# Mutating a nanobody against UPF0235 protein ENG10_03385

The target is UPF0235 protein ENG10_03385 from Candidatus Bathyarchaeota archaeon.

Target sequence: MKNSECAVSIKETKEGTIIKVYVKPKSKRFSIKFENNEIIVHCTEPPIKGRANREIEKKLSKIFKVKTIILSGHSSQHKYILIQGLSFEKVKHVLSNFESKGRTVSS

Starting nanobody, numbered sequentially along the chain: DVQLVESGGGVVQPGGSLRLSCVASGYTSGLGEMGWYRQAPGKEREKVAHIVRFAFPEYADSAKGRFTISRDESKNTVYLQMNSLRPEDTAAYYCRANNAFSRKDYWGQGTLVTVSS

Predicted starting complex, target first:
Amino acid sequence: MKNSECAVSIKETKEGTIIKVYVKPKSKRFSIKFENNEIIVHCTEPPIKGRANREIEKKLSKIFKVKTIILSGHSSQHKYILIQGLSFEKVKHVLSNFESKGRTVSS
Amino acid sequence: DVQLVESGGGVVQPGGSLRLSCVASGYTSGLGEMGWYRQAPGKEREKVAHIVRFAFPEYADSAKGRFTISRDESKNTVYLQMNSLRPEDTAAYYCRANNAFSRKDYWGQGTLVTVSS
Repeated sequence: MKNSECAVSIKETKEGTIIKVYVKPKSKRFSIKFENNEIIVHCTEPPIKGRANREIEKKLSKIFKVKTIILSGHSSQHKYILIQGLSFEKVKHVLSNFESKGRTVSS
Repeated sequence: DVQLVESGGGVVQPGGSLRLSCVASGYTSGLGEMGWYRQAPGKEREKVAHIVRFAFPEYADSAKGRFTISRDESKNTVYLQMNSLRPEDTAAYYCRANNAFSRKDYWGQGTLVTVSS
């Protein structure tokens, strides 16, 4: 993940760090990728009855080991997600390590 | 629940400026998104701008370069600074807030902006 992409899609606040993501549901596995200066979150659940949103919050909370909350875009593929209590640098570090590994083990 | 009270509307000449304020009261810690919509006579209500928490402003094309949204955490207030106003900006402006957990929308009663010579 490039530093210029971090500045556009990741911003630290008093509550933690907010990331802007684009969600691709109904994927074969959960993963995080970077394309066109965007953070792409692939999730496995369909985007119905909040299933994709719950998977995203659950998986990201496990990856970051803190609570994550969709702040905006619950009904949109473009979402803003708060990663509670973590700094910009910590969030950037975790995302870079996860991307290089290529996937998360399911629940 | 959340209550939203707008202020700052009025009559201004083309090229002028106005600053709208929206004070949120009640349970405001759950609000993830706040913003401004407007409705001109005979038209559908349209988004003008929103801000996610205190960090990510986003603008409709009609507002880019002329309007600035900001949010003051300590005052539970969102602002819309409107510069270079044009007659087509004449509308009722409504504050909206959305709770990130319940996804419930809250709306203010609106404040009227009239841009005319």

All structures and outcomes here come from computation, and none from experiment.

## Candidate 1: p.Ala55Ile/p.Phe56Tyr/p.Ala100Leu/p.Phe101Leu

What do these four mutations do to binding?

Result: They weaken predicted binding, so the starting design remains the incumbent, the best so far. In its CDR2 loop, Ala55 and Phe56 rest on target Lys11, with Phe56 also reaching Ile18 and Tyr80. In CDR3, Ala100 and Phe101 meet target Leu71 and Ile69. The mutant cannot be placed reliably, and no single change can be blamed.

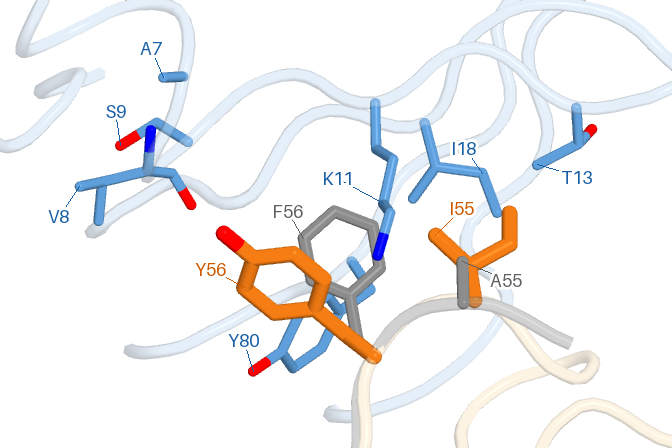
The p.Phe56Tyr/p.Ala55Ile changes overlaid on the earlier pose near Lys11, Ile18 and Tyr80, with old side chains gray, new ones orange and target residues blue. In every panel, a dashed line is a polar contact in that particular model; the description keeps to bonds found in a majority of the models.

## Candidate 2: p.Ala100Trp

Would this mutation make the nanobody a worse binder or a better one?

Result: Worse, by prediction. Ala100 sits against target Leu71 while its backbone hydrogen-bonds to target His74. With tryptophan, the binding position becomes uncertain, perhaps because so close an approach leaves no room for an indole ring.

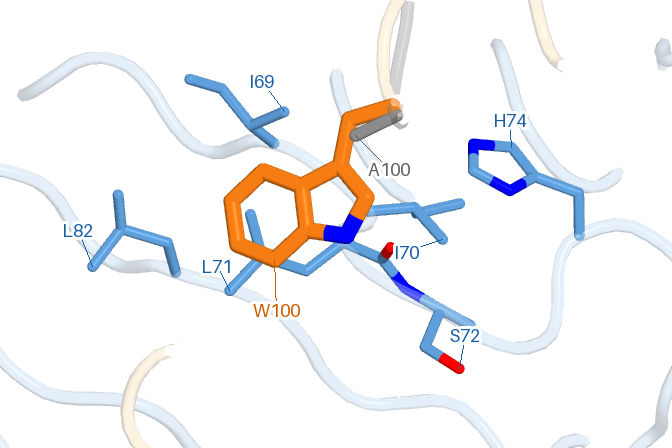
The p.Ala100Trp change overlaid on the earlier pose near target Leu71 and His74.

## Candidate 3: p.Glu33Val/p.Phe101Asn/p.Arg103Gln

What is the binding consequence of this variant?

Result: Reduced predicted binding. Glu33, in CDR1, hydrogen-bonds to target Ser72, which valine's side chain cannot do. Phe101 and Arg103 lie against target Ile69 and His74, and their replacements offer less surface. Any of these losses could explain why no dependable complex emerges.

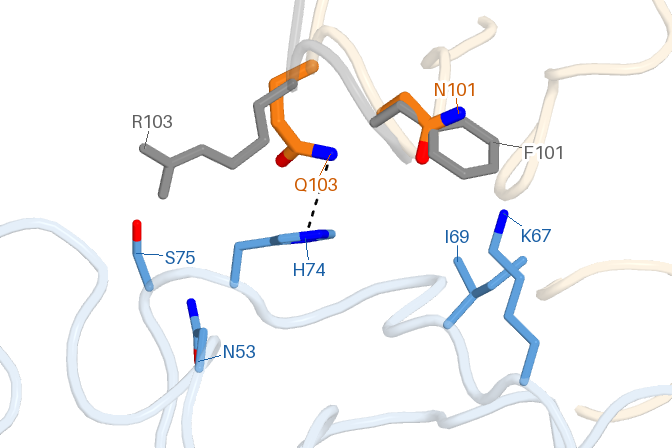
The p.Arg103Gln/p.Phe101Asn changes with target Ile69 and His74.

## Candidate 4: p.Arg53Trp

What does this CDR2 mutation do to binding?

Result: It weakens modelled binding. Arg53 forms a salt bridge with target Glu15 and lies along target Ile18 and Leu71. Tryptophan has neither the charge nor the flexibility, which may be why the mutant finds no clear orientation.

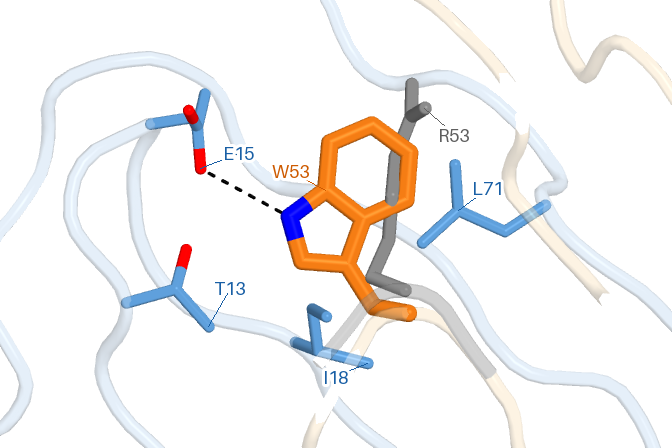
The p.Arg53Trp change with target Glu15, Ile18 and Leu71.

## Candidate 5: p.Gly32Lys/p.Phe54Trp/p.Glu58Ser

Would these mutations make binding worse or better?

Result: Worse, as computed. Gly32 only grazes target Leu71, Phe54 has no lasting contact, and Glu58 hydrogen-bonds to target Tyr80. The mutant's placement is unresolved. Serine may be too short to reach Tyr80, or lysine may sit badly beside nonpolar Leu71.

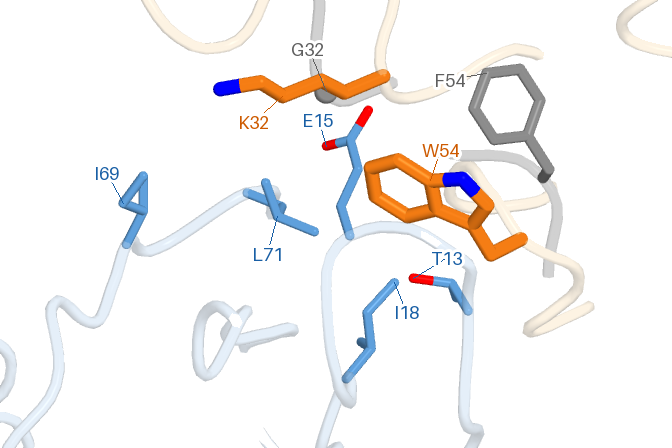
The p.Phe54Trp/p.Gly32Lys changes with target Glu15, Ile18 and Leu71.

## Candidate 6: p.Glu33Pro/p.Arg53Lys/p.Ala55Ile/p.Phe56Gly

How does this variant affect binding?

Result: Binding is predicted to fall, and no trustworthy arrangement is found. Lysine keeps the charge that faces target Glu15, but proline cannot replace Glu33's hydrogen bond to target Ser72. Isoleucine adds bulk by target Lys11, and glycine removes the ring covering target Ile18 and Tyr80. Their separate effects are unknown.

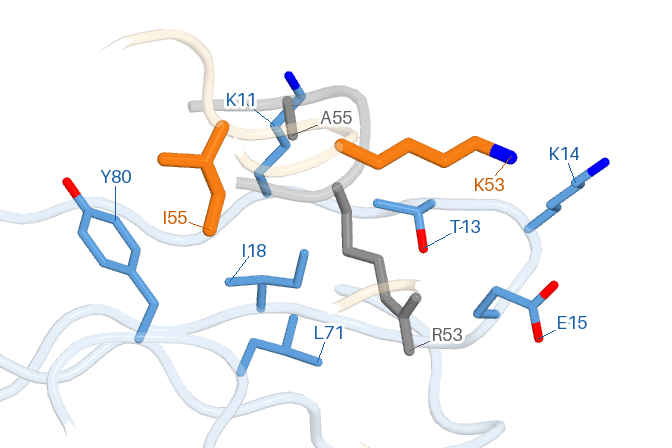
The p.Ala55Ile/p.Arg53Lys changes with target Lys11, Glu15 and Ile18.

## Candidate 7: p.Gly32Trp

What does this CDR1 mutation do to binding?

Result: It lowers predicted binding. Gly32's light touch on target Leu71 might suggest space to fill, yet tryptophan leaves the docking in doubt. The ring may be too large, or the loop may rely on glycine's flexibility.

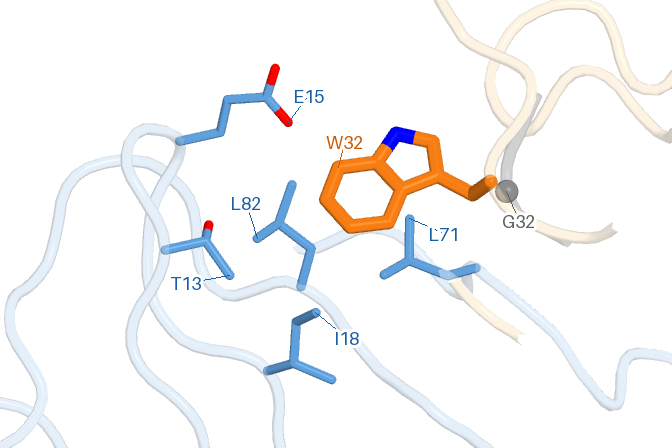
The p.Gly32Trp change with target Ile18 and Leu71.

## Candidate 8: p.Phe56Val

Would valine here make the binder worse or better?

Result: Worse, in the prediction, with no settled binding mode. Phe56 spans target Lys11, Ile18 and Tyr80. Valine is also hydrophobic, but is probably too short to cover that stretch of strands.

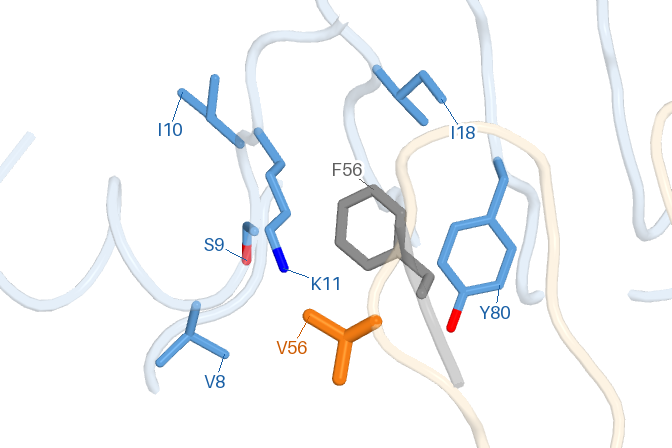
The p.Phe56Val change overlaid on the earlier pose near target Lys11, Ile18 and Tyr80.

## Candidate 9: p.Arg103Tyr

What follows for binding from this CDR3 variant?

Result: Enhanced predicted binding, making this the new incumbent. Tyrosine keeps arginine's contact with target His74, and its flat ring may suit the histidine better. Elsewhere, binder His50 gains packing and a hydrogen bond with target Tyr80, and Phe56 reaches target Ile10. Val52 loses touch with target Ser72, and Ala55 stops packing on target Lys11.

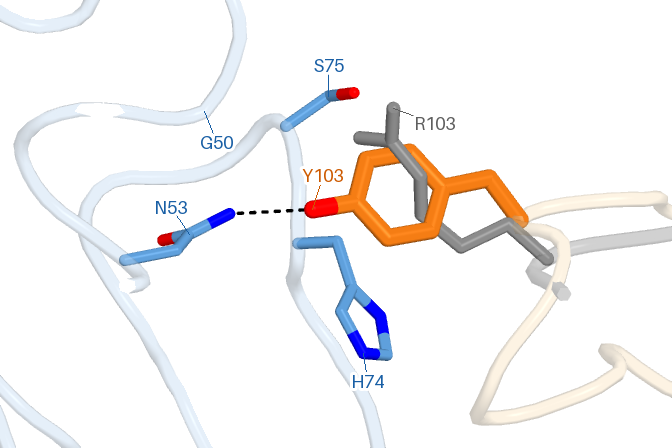
The p.Arg103Tyr change with target His74 and Ser75.

## Candidate 10: p.Glu33Leu/p.Val52Tyr/p.Asn98Ser

What do these three mutations do to binding?

Result: They sharply weaken predicted binding, and the complex is no longer well defined. Leucine cannot make Glu33's hydrogen bond to target Ser72. Tyrosine may crowd Val52's place against target Leu71 and Tyr80, while serine may fall short of the Leu71 backbone that Asn98 bonds to.

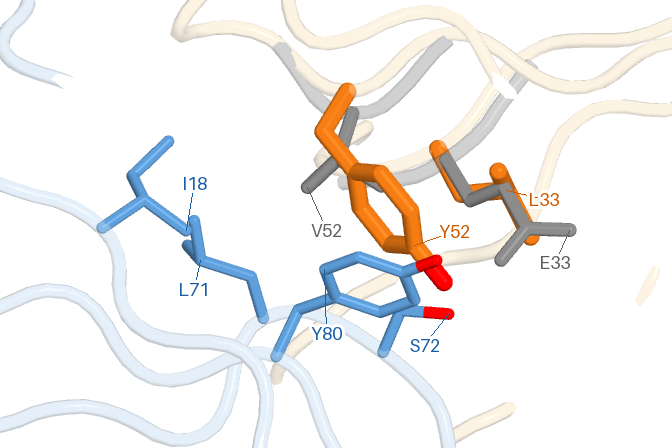
The p.Val52Tyr/p.Glu33Leu changes overlaid on the earlier pose near target Leu71, Ser72 and Tyr80.

## Candidate 11: p.Gly32Ala

Would one added methyl group make binding worse or better?

Result: Much worse, as modelled. Gly32 merely brushes target Leu71, yet alanine leaves the nanobody without a reliable position in this background. The contacts do not explain so large an effect.

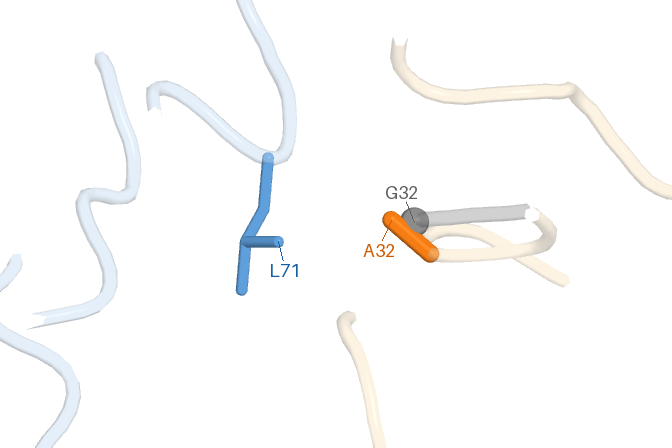
The p.Gly32Ala change beside target Leu71.

## Candidate 12: p.Glu33Asp

What is the consequence of shortening this acid?

Result: Reduced predicted binding. Aspartate still touches and hydrogen-bonds to target Ser72, but the interface shifts. Binder His50 and Asn98 lose hydrogen bonds to target Tyr80 and the Leu71 backbone. New contacts from Val52 to target Ser72, Ala55 to Lys11 and Glu58 to Tyr80 apparently do not compensate.

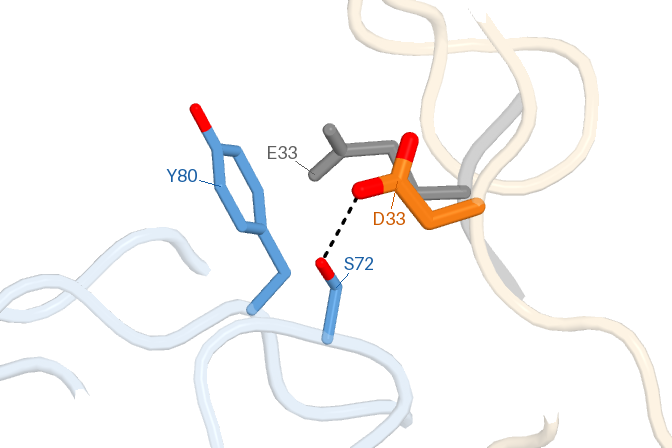
The p.Glu33Asp change with target Ser72 and Tyr80.

## Candidate 13: p.Phe101Tyr

What does this added hydroxyl do to binding?

Result: Nothing notable; predicted binding holds steady and the incumbent stays. Both rings rest on target Ile69, and the hydroxyl finds no new partner.

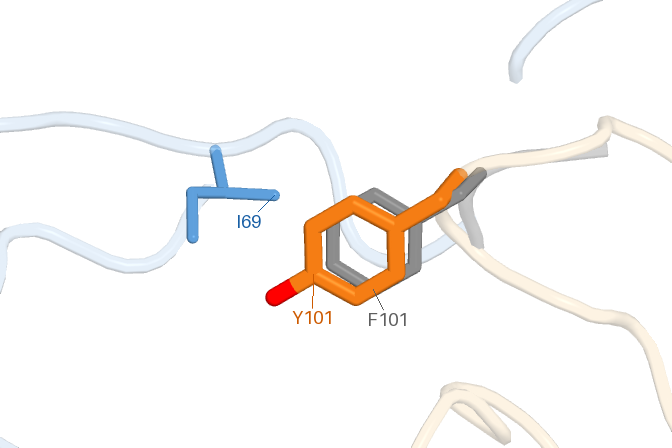
The p.Phe101Tyr change beside target Ile69.

## Candidate 14: p.Glu33Tyr/p.Phe101Val/p.Tyr103Ser

Would this trio make the binder worse or better?

Result: Far worse, by prediction, with no convincing fit to the target. A bulky ring replaces the acid at target Ser72, while small side chains replace the rings on target Ile69 and His74. Crowding and lost packing could both contribute.

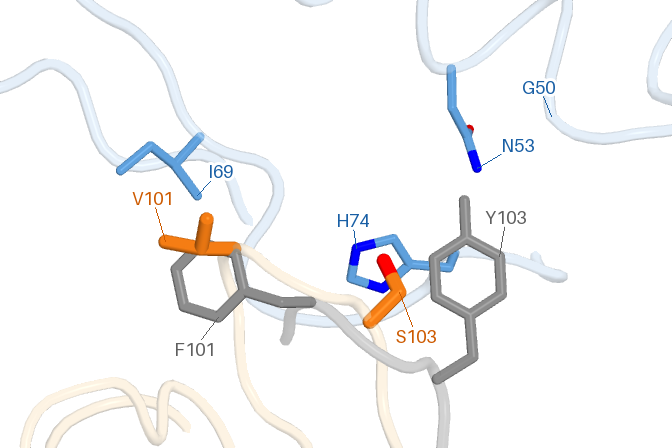
The p.Tyr103Ser/p.Phe101Val changes with target Ile69 and His74.

## Candidate 15: p.Gly32Ile/p.Val52Ile/p.Phe56Met/p.Tyr103Gln

How does binding respond to this variant?

Result: Predicted binding drops steeply, and the orientation becomes uncertain. Both isoleucines add bulk near target Leu71. Methionine replaces a ring that now covers target Ser9, Ile10, Lys11, Ile18, Lys20 and Tyr80, and glutamine replaces the ring on His74. The cause cannot be singled out.

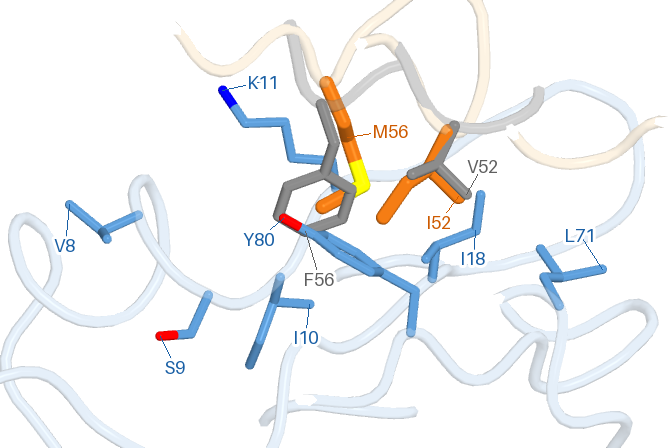
The p.Phe56Met/p.Val52Ile changes overlaid on the earlier pose near target Ile18, Leu71 and Tyr80.

## Candidate 16: p.Arg53Gly/p.Phe54Asp/p.Asn98Gly/p.Phe101Tyr

What does this combination do to binding?

Result: It weakens computed binding. Gly53 gives up the salt bridge to target Glu15 and only skims Ile18, while Asp54 grazes target Thr13. Gly98 loses the bond to target Leu71, His50 leaves target Tyr80, and Tyr101 stays on Ile69. Binder Glu73 now lies near target Glu15, so repulsion may add to the cost.

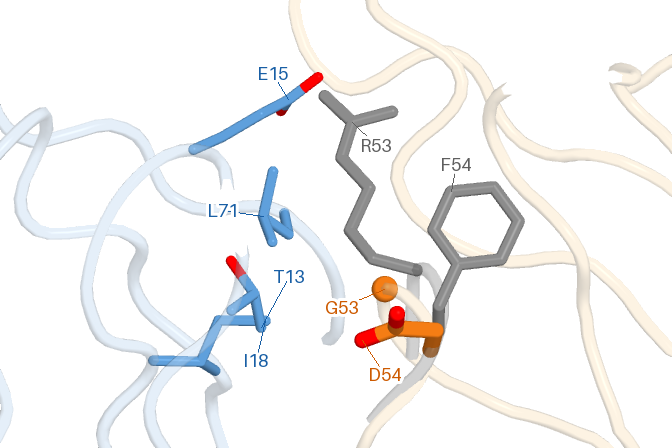
The p.Arg53Gly/p.Phe54Asp changes with target Thr13, Glu15 and Ile18.

## Candidate 17: p.Gly32Ala/p.Glu33Asp/p.Pro57Ala/p.Phe101Tyr

Would these four together make binding worse or better?

Result: Better, as predicted, and all four enter the incumbent. Ala32 now packs against target Leu71, Asp33 holds target Ser72 and Tyr101 keeps Ile69, although His50 and Asn98 lose their hydrogen bonds. Position 57, in CDR2, has no stable target contact before or after.

Alone, Ala32 and Asp33 each lower predicted binding and Tyr101 is neutral. Perhaps the shorter acid accommodates the neighbouring methyl, or removing proline lets CDR2 adjust. No variant separates these possibilities.

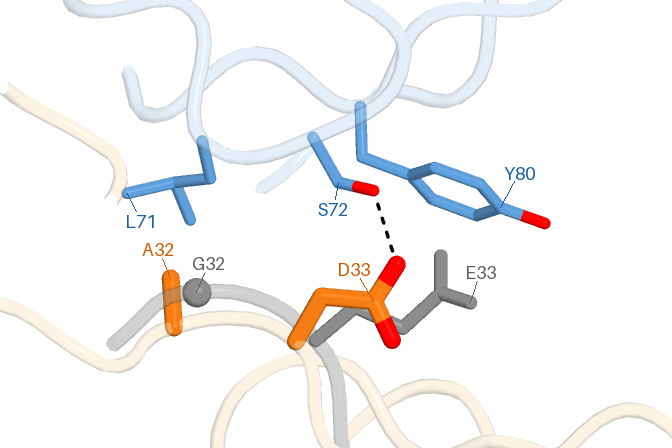
The p.Glu33Asp/p.Gly32Ala changes with target Leu71, Ser72 and Tyr80.

## Candidate 18: p.Ser29Pro/p.Phe54Thr/p.Ser102Thr

What is the binding consequence of one mutation in each CDR?

Result: Greatly enhanced predicted binding, so this becomes the incumbent. None of these positions contacts the target consistently, before or after, so contacts do not explain the gain. Proline and threonine restrict backbone motion and might steady the loops, but no one mutation can take the credit.

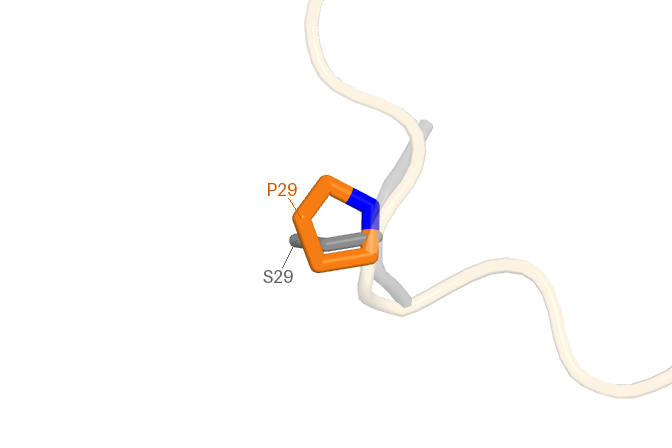
The p.Ser29Pro change, with no target residue close enough to draw.

## Candidate 19: p.Leu31Ile

What does this CDR1 swap do to binding?

Result: Predicted binding is essentially unchanged, and the incumbent stays. Neither isomer keeps a contact with the target. Ala55 regains its packing on target Lys11 without evident benefit.

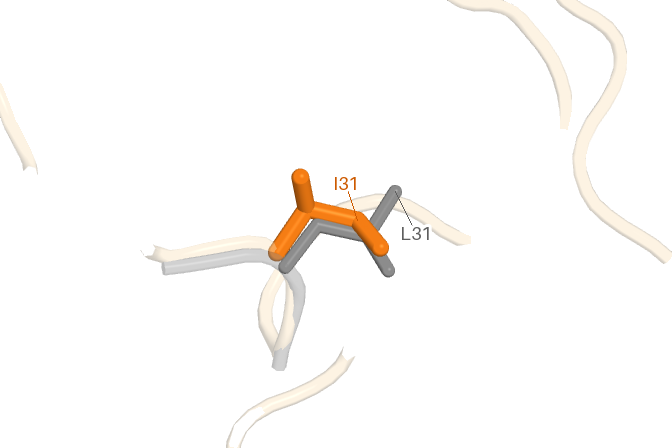
The p.Leu31Ile change, with no target residue near enough to show.

## The final design and what the target wants

The best design is candidate 18, carrying p.Ser29Pro/p.Gly32Ala/p.Glu33Asp/p.Phe54Thr/p.Pro57Ala/p.Phe101Tyr/p.Ser102Thr/p.Arg103Tyr. It is predicted to bind far better than the start, with a confidently modelled interface.

Final sequence: DVQLVESGGGVVQPGGSLRLSCVASGYTPGLADMGWYRQAPGKEREKVAHIVRTAFAEYADSAKGRFTISRDESKNTVYLQMNSLRPEDTAAYYCRANNAYTYKDYWGQGTLVTVSS

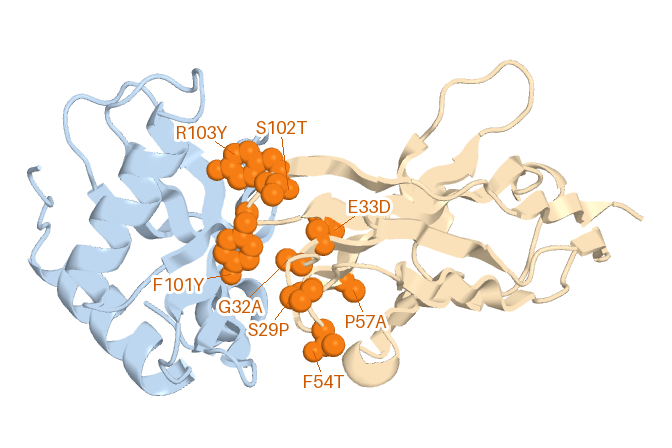
The final complex, with the target pale blue, the binder pale orange and side chains that differ from the start as orange spheres.

The predictions favor aromatic rings at three binder positions: Phe56 across the target strands around Ile18 and Tyr80, phenylalanine or tyrosine at 101 on target Ile69, and Tyr103 on target His74. Around target Leu71 they favor compact side chains, namely Val52, Ala100 and, only alongside its companion mutations, Ala32.

The favored polar partners are an acid at 33 for target Ser72, Arg53 for target Glu15, and Glu58, which in the final design pairs with target Lys20 and hydrogen-bonds to Tyr80. Support for Val52 and Glu58 is less direct, since neither is mutated alone.

The predictions argue against bulk at 32 or 100, a smaller side chain at 56, and losing the charge at 33 or 53. They also favor exploring loop positions that make no direct contact, and judging mutations in combination as well as singly.